# Side-chain preferences at the interface between a nanobody and an HNH endonuclease

The target was an HNH endonuclease from Hyphomicrobiales, possibly a single domain of a larger protein. Its binding site combined helices, neighbouring loops and a short strand, presenting aromatic and aliphatic side chains among charged ones. All structures and binding outcomes described here were computed predictions, not measurements.

Target sequence: MPKLRRLRDDAYNRQDGHCWYCGRLMSPADGIDSSRCTAEHLLPQCEGGKDKRDNVVAACWLCNSRRHRRKVPLSPEAYYIHVRALIAEGRWHVRCWMPDRILS

Starting nanobody (VHH): QVQLVESGGGLVQAGGSLRLSCGASGTTSGIRRMGWYRQASGKQRELVASIFSDGTTNYADSVKGRFTISRDNAKNTVYLQMNSLKPEDTAVYYCKALQTVSYSYLDYWGQGTQVTVSS

Co-folded model of the target and the binder:
């Protein structure tokens, strides 16, 4: 039972199931879809980030993967602003299997 | 570092309205999400409504259409306007804030304010 899994689940609960970046409801971590819950290191492990409660948020796989695929990394703050700006423009495709958000 | 103070609770008749306030003080930069939670006697604490720093809101199904969360950007204050109150809304209401500062993820809770809805 890895420590990181417990940190992810704790962060998920602290966020009421919503992704820290895009804000959509996440699907279970043991699924395969892009909305599934993952452990997101605010300071990446390769930059000295630790597996600690204050460094691990819950983020959907899409947001986590896209942040760490960037050629030039963004800070968590800058990445949050980036993601929310793209959502406002309709350019961030987050799959949500149980959407509470109706466009009505 | 961040202190949350709730106010506006009280006793109200069914069908009435209350407005809760939660003021955040201290080092409030980096607060990303604030929300209202409630805990009825003998039950687990549940999310009622939340608001992200960009104004995006979420509501529990049981309060949609009756409750409205809003934020005063200038005061670091969130409000919960509660209309058409029912006895089932009786609970202690807690404010919560989620913050990130310098790669550190922190959460804070208020002390809670009692809301009692009588028949």
């Amino acid at each position: 039972m890895p420590k990181l899994r417990r940190l992810r689940d704790d962060a998920y609960n602290r966020q009421d199931g919503h992704c820290w970046y895009c804000g959509r409801l996440m699907s279970p971590a043991d699924g395969i879809d892009s909305s599934r819950c993952t452990a997101e290191h605010l300071l990446p492990q390769c930059e000295g980030g630790k597996d600690k409660r204050d460094n691990v948020v819950a983020a959907c796989w899409l947001c986590n993967s896209r942040r760490h695929r960037r050629k030039v990394p963004l800070s968590p703050e800058a990445y949050y602003i980036h993601v929310r700006a793209l959502i406002a423009e309709g350019r961030w495709h987050v799959r949500c299997w149980m959407p509470d958000r109706i466009l009505s | 570092q961040v202190q949350l103070v709730e106010s506006g609770g009280g006793l109200v008749q069914a069908g009435g309205s209350l407005r809760l306030s939660c003021g955040a003080s201290g080092t409030t930069s980096g607060i990303r999400r604030m929300g209202w939670y409630r805990q009825a006697s003998g039950k687990q604490r549940e999310l009622v409504a939340s608001i992200f720093s960009d104004g995006t809101t979420n509501y529990a199904d049981s309060v949609k259409g009756r409750f409205t969360i809003s934020r005063d950007n200038a005061k670091n204050t969130v409000y919960l306007q509660m209309n058409s109150l029912k006895p089932e809304d009786t609970a202690v209401y807690y404010c919560k804030a989620l913050q990130t500062v310098s790669y550190s993820y922190l959460d804070y809770w208020g002390q809670g304010t009692q809301v009692t809805v009588s028949s």

Residues are numbered sequentially along each chain, without an antibody numbering scheme. In the starting model, the binder's first two complementarity-determining regions, CDR1 and CDR2, faced target D16, H18, W20, G23, Y80 and R84. CDR3 reached across target R14, Q15 and W20 towards L42, D54 and P76. Each variant was made from the best design so far and compared with it.

## The CDR loops around target W20, Y80 and L42

The CDR1 mutation R32Y performed about as well as the starting design in silico and was not kept. Tyrosine lay against target W20 and Y80 just as arginine had, suggesting that either a ring or a flat guanidinium group could cover this aromatic surface.

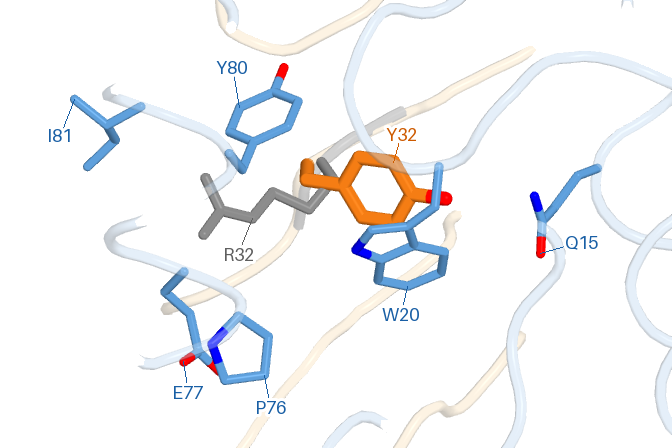
Binder R32Y beside target W20 and Y80, with the old side chain in gray, the new one in orange and target residues in blue. Throughout, dashed lines are the polar contacts of just the one model drawn; the text follows the consensus of the predictions, so the two can differ.

S53D+L98N outperformed the starting design in silico and became the best design so far. In CDR2, D53 preserved serine's hydrogen bond to target Y80 and also rested against that residue. In CDR3, N98 gave up leucine's contact with target Q15 and only grazed R14, while binder Y105 traded its hydrogen bond to Q15 for a backbone bond to R14. Either mutation could have supplied the gain.

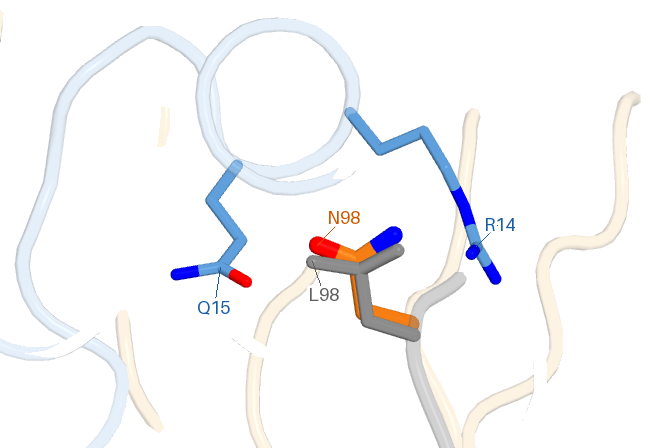
Binder L98N near target R14 and Q15.

With Y103V in CDR3, predicted binding was essentially unchanged, and tyrosine was retained. Valine still met target L42 and L43 but no longer reached P76, which implied that the full ring was dispensable on this hydrophobic patch.

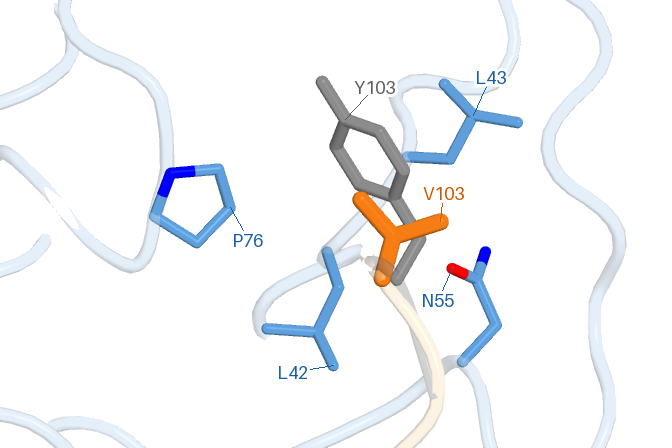
Binder Y103V with target L42, L43 and P76.

## Contacts near target H18 and D54

The variant N58S+L106N was expected to be a stronger binder, and both mutations were carried forward. In CDR2, the shorter S58 drew back from target H18 to a marginal contact. In CDR3, L106 had brushed target R14 and D54, whereas N106 brushed only R14. Binder S102 gained a backbone hydrogen bond to target E77, and binder Y105 lost its bond to R14. These contacts did not readily explain the improvement.

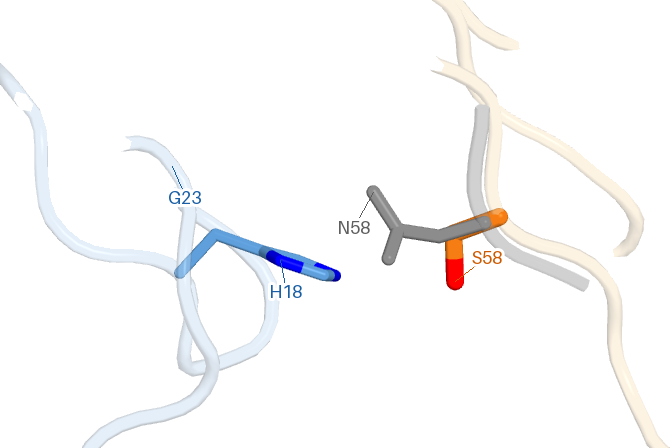
Binder N58S near target H18 and G23.

S104N, in CDR3, roughly matched the best design so far in silico and was set aside. Like serine, asparagine only skimmed target L42 and D54, and its amide found no new partner.

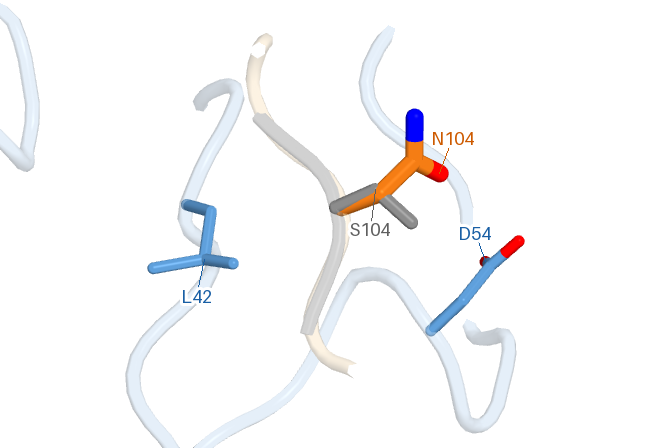
Binder S104N beside target L42 and D54.

## CDR2 and CDR3 on either side of target W20

The CDR2 mutation F52W outperformed the best design so far in silico and was adopted. Phenylalanine had contacted target G23 and R84; tryptophan kept these contacts and extended to W20 and Y80. The larger indole probably filled the space between the target's loop and helix more completely. Elsewhere, binder N98 gained a hydrogen bond to the target R14 backbone, and binder R33 and D54 settled against target Q15 and R84, respectively. Hydrogen bonds from binder T56 and S102 were lost.

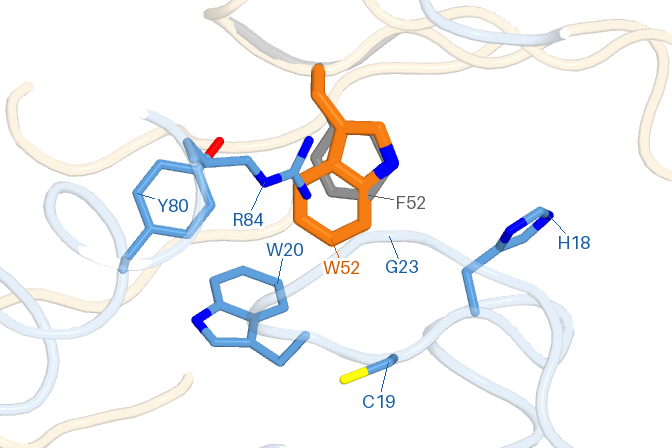
Binder F52W among target W20, G23, Y80 and R84.

T56I+Y103N was predicted to bind about as well as the W52 design, which remained the best so far. Binder position 56 made only glancing contact with target R84 as either threonine or isoleucine. N103 behaved like the earlier valine, keeping target L42 and L43 while losing P76, so even a polar residue seemed acceptable there.

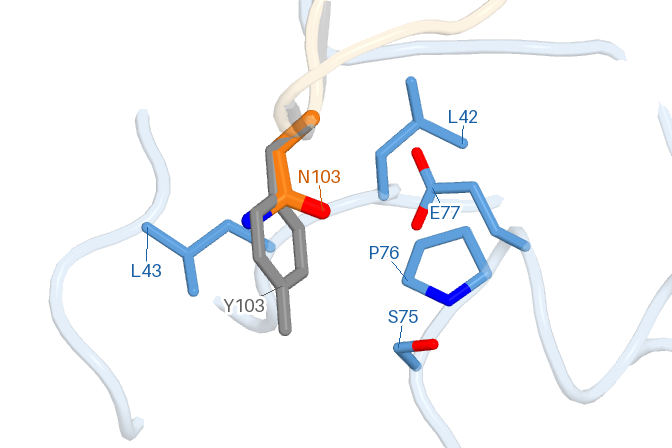
Binder Y103N with target L42, L43 and P76.

N98I underperformed in silico and was rejected. Isoleucine maintained contact with target W20, but its hydrocarbon side chain could not reproduce asparagine's hydrogen bond to the R14 backbone. Binder R33 and T100 also lost contact with target Q15 and L42, respectively, despite gains elsewhere. A branched hydrophobic group may have been poorly suited to a place beside polar backbone atoms.

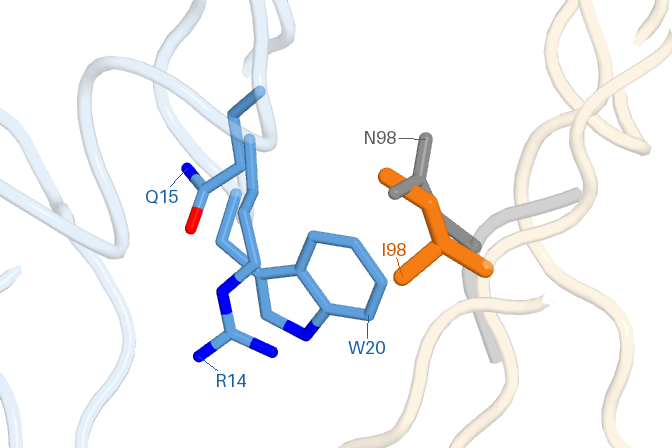
Binder N98I beside target R14, Q15 and W20.

For D54N+S104Y, expected binding stayed level, and neither mutation was kept. Binder N54 replaced the salt bridge to target R84 with a hydrogen bond, while Y104 leaned on target D54 more fully than serine had. Binder Y105 lost its interactions with target Q15 and its backbone bond to R14. Gains and losses may have cancelled.

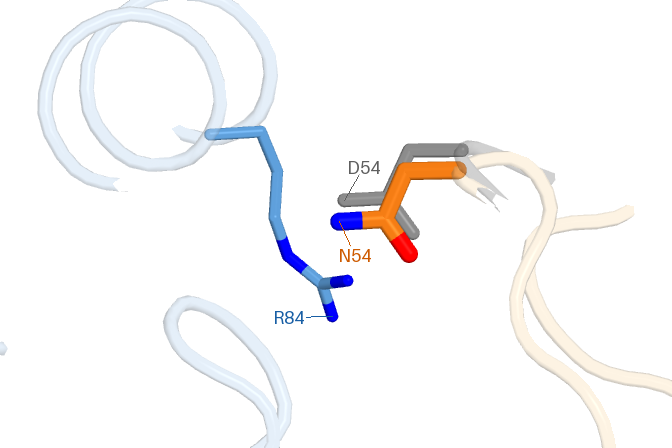
Binder D54N opposite target R84.

## The surface around target R14, Q15 and D16

Combining R32Y+N98L gave a variant expected to be a weaker binder, and it was discarded. Y32 again preserved the contacts with target W20 and Y80. L98 shifted from target W20 to Q15 and lacked the bond to the R14 backbone, while binder W52 moved off W20 and Y80 towards H18. Since R32Y alone had been neutral in the starting design, leucine was the likelier cause.

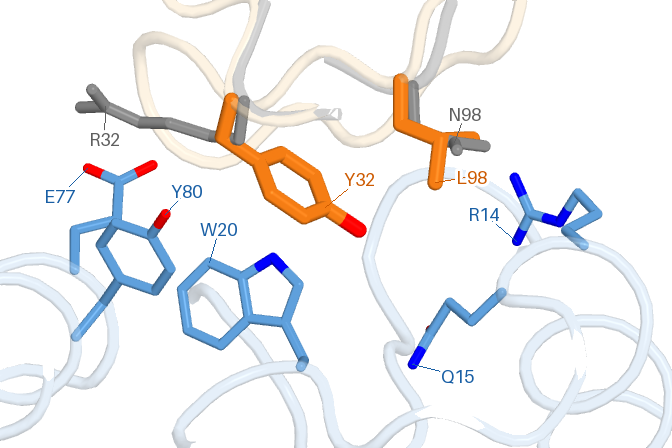
Binder R32Y+N98L with target R14, Q15, W20 and Y80.

R33Y+D107Y performed on a par with the best design so far in silico and was not adopted. In CDR1, Y33 replaced the salt bridge to target D16 with a hydrogen bond and added contact with H18. In CDR3, Y107 stayed against target R14 without aspartate's salt bridge, and binder Y105 lost its hold on R14. Aromatic contact may have compensated for the missing charge pairs.

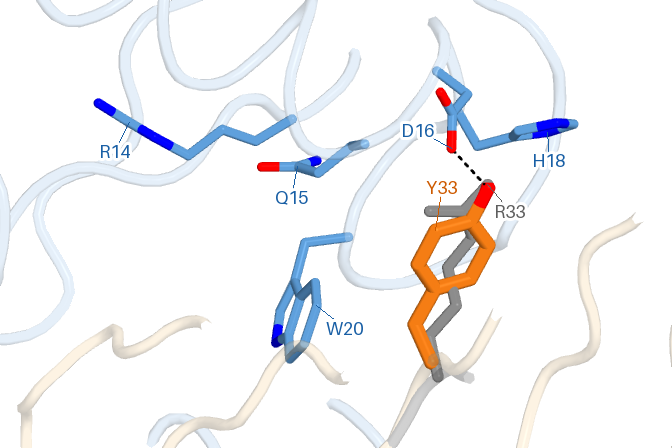
Binder R33Y near target Q15, D16 and H18.

## The binder's aromatic side chains

W52E+Y105D underperformed by a wide margin in silico and was rejected. The variant could not be placed reliably on the target, leaving its contacts unknown. Previously, W52 had spanned target W20, G23, Y80 and R84, and Y105 had nestled among target R14, Q15, W20, D54 and V57. Replacing both rings with carboxylates probably removed much of this packing and made burial costly, although the separate effects were unresolved.

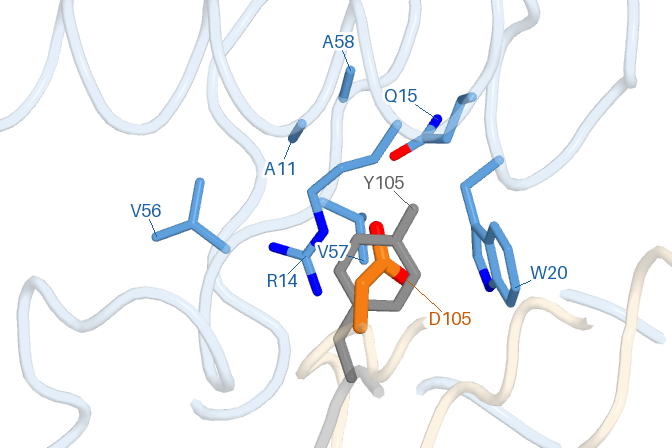
Binder Y105D, laid onto the earlier design's pose, among target R14, Q15, W20 and V57.

Y105F was expected to bind comparably to the best design so far, and tyrosine stayed. Phenylalanine lost the hydrogen bond to target Q15 but retained the ring contacts and backbone bonds, and also reached target A11. The hydroxyl therefore appeared to contribute little.

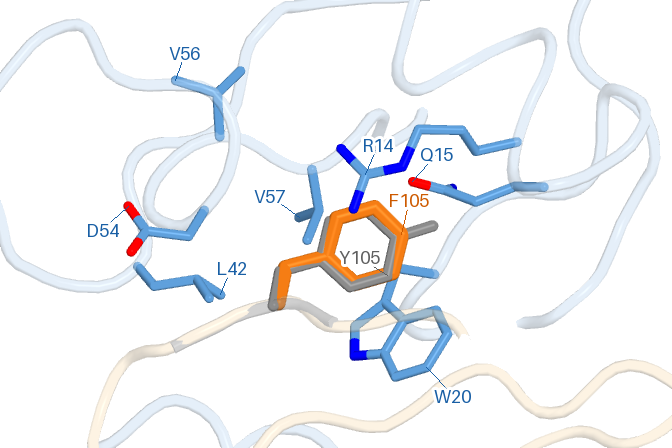
Binder Y105F among target R14, Q15, W20, D54 and V57.

The pair W52F+Y103V was expected to yield a far weaker binder and was dropped. F52 no longer reached target W20 or Y80, V103 lost target P76, and binder N98 lost its bond to the R14 backbone. Because Y103V had been neutral in an earlier design and F52W beneficial, loss of the indole was the more plausible cause.

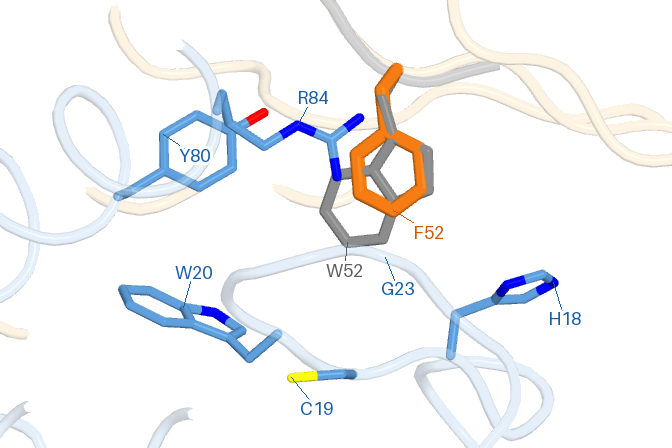
Binder W52F among target W20, G23, Y80 and R84.

## The polar residues of CDR2

D54E+T56K made no appreciable difference in silico and was not retained. The longer E54 preserved the salt bridge to target R84, suggesting some latitude in the acid's reach. K56 met target G23, whereas threonine had only grazed R84, and binder S102 regained its backbone bond to target E77.

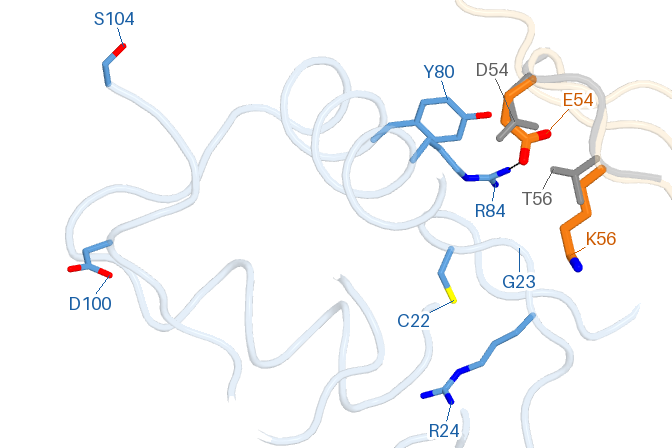
Binder D54E+T56K near target G23 and R84.

S58T left predicted binding much as it was, so serine remained. Threonine turned a marginal contact with target H18 into close packing and a hydrogen bond. Why these additions brought no benefit was not evident from the contacts.

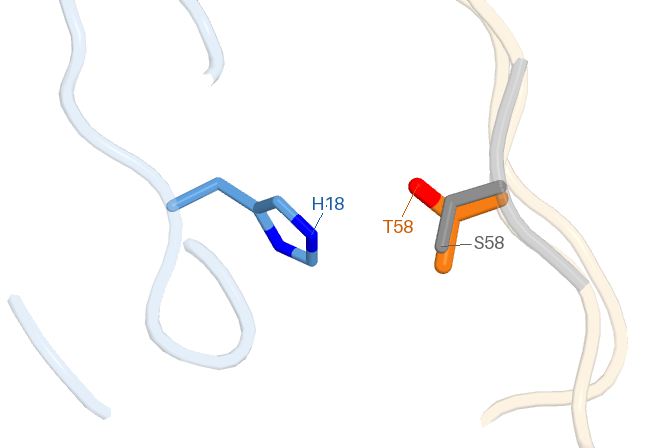
Binder S58T beside target H18.

## CDR1 and CDR3 along the target R14 helix

The variant R33T+N98L underperformed the best design so far in silico and was discarded. The short T33 made no persistent target contact, forfeiting arginine's contact with Q15 and salt bridge to D16. L98 lay against target Q15 and W20 without bonding to the R14 backbone. Both mutations could have contributed, and the result agreed with the earlier hydrophobic replacements of N98.

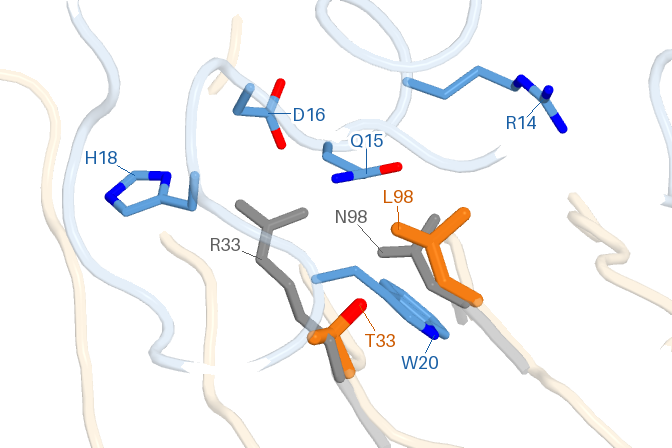
Binder R33T+N98L with target R14, Q15, D16 and W20.

S104R+Y105S was expected to be a weaker binder and was not kept. R104 formed a new salt bridge to target D54, but S105 retained only the backbone-to-backbone hydrogen bond with that residue. All of tyrosine's ring contacts disappeared, as did the bond from binder N98 to target R14. The new charge pair apparently could not offset the missing ring, though neither mutation was tested alone.

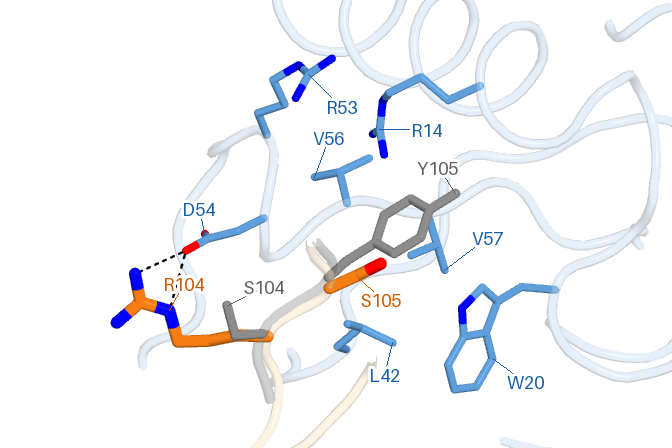
Binder S104R+Y105S near target R14, W20, D54 and V57.

N98S was about equal to the best design so far in silico, and asparagine was retained. Serine contacted target W20 but lacked the bond to the R14 backbone. Binder Y105 lost hydrogen bonds to target R14 and Q15, while binder V101 and S102 gained backbone bonds to target E77. Small size and polarity thus seemed to explain the preference at position 98 better than any particular hydrogen bond.

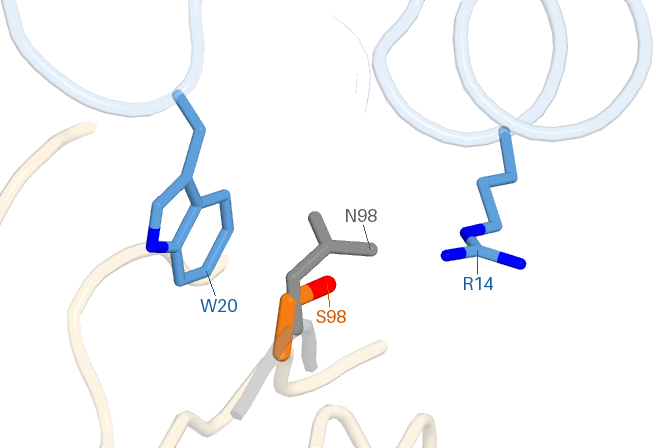
Binder N98S beside target R14 and W20.

## The interface as a whole

The best design overall carried F52W+S53D+N58S+L98N+L106N. It far outperformed the starting nanobody in silico, and its interface was predicted with confidence.

Final sequence: QVQLVESGGGLVQAGGSLRLSCGASGTTSGIRRMGWYRQASGKQRELVASIWDDGTTSYADSVKGRFTISRDNAKNTVYLQMNSLKPEDTAVYYCKANQTVSYSYNDYWGQGTQVTVSS

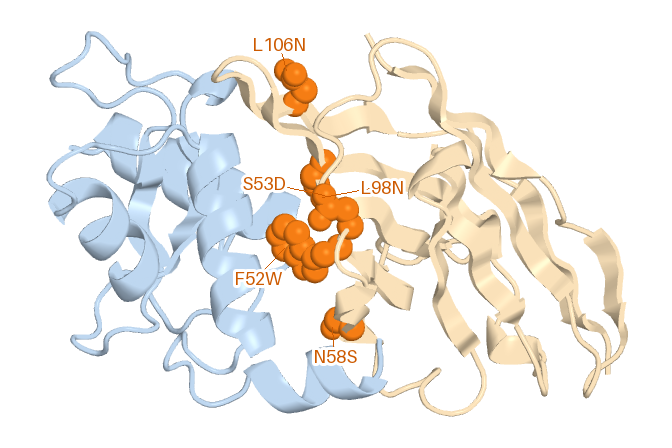
The final complex, with the target in pale blue, the binder in pale orange and side chains that differ from the start as orange spheres.

The predictions favored a binder with aromatic anchors at positions 52 and 105, both touching target W20. Tryptophan at 52, which also reached target Y80, had the clearest support, while either tyrosine or phenylalanine served at 105. Binder position 98, beside the target R14 backbone, favored a small polar residue such as asparagine or serine. Binder D53, S58 and N106 arrived in favorable pairs, so their individual value remained uncertain.

Around these positions, the favored design paired binder R33, D54 and D107 with target D16, R84 and R14, respectively, although uncharged replacements that maintained contact were tolerated. Binder positions 32, 56, 103 and 104 also accepted different chemistry. The predictions disfavored branched hydrophobic residues at 98, along with combinations that shrank or charged the anchors at 52 and 105 or left position 33 too short to reach target D16.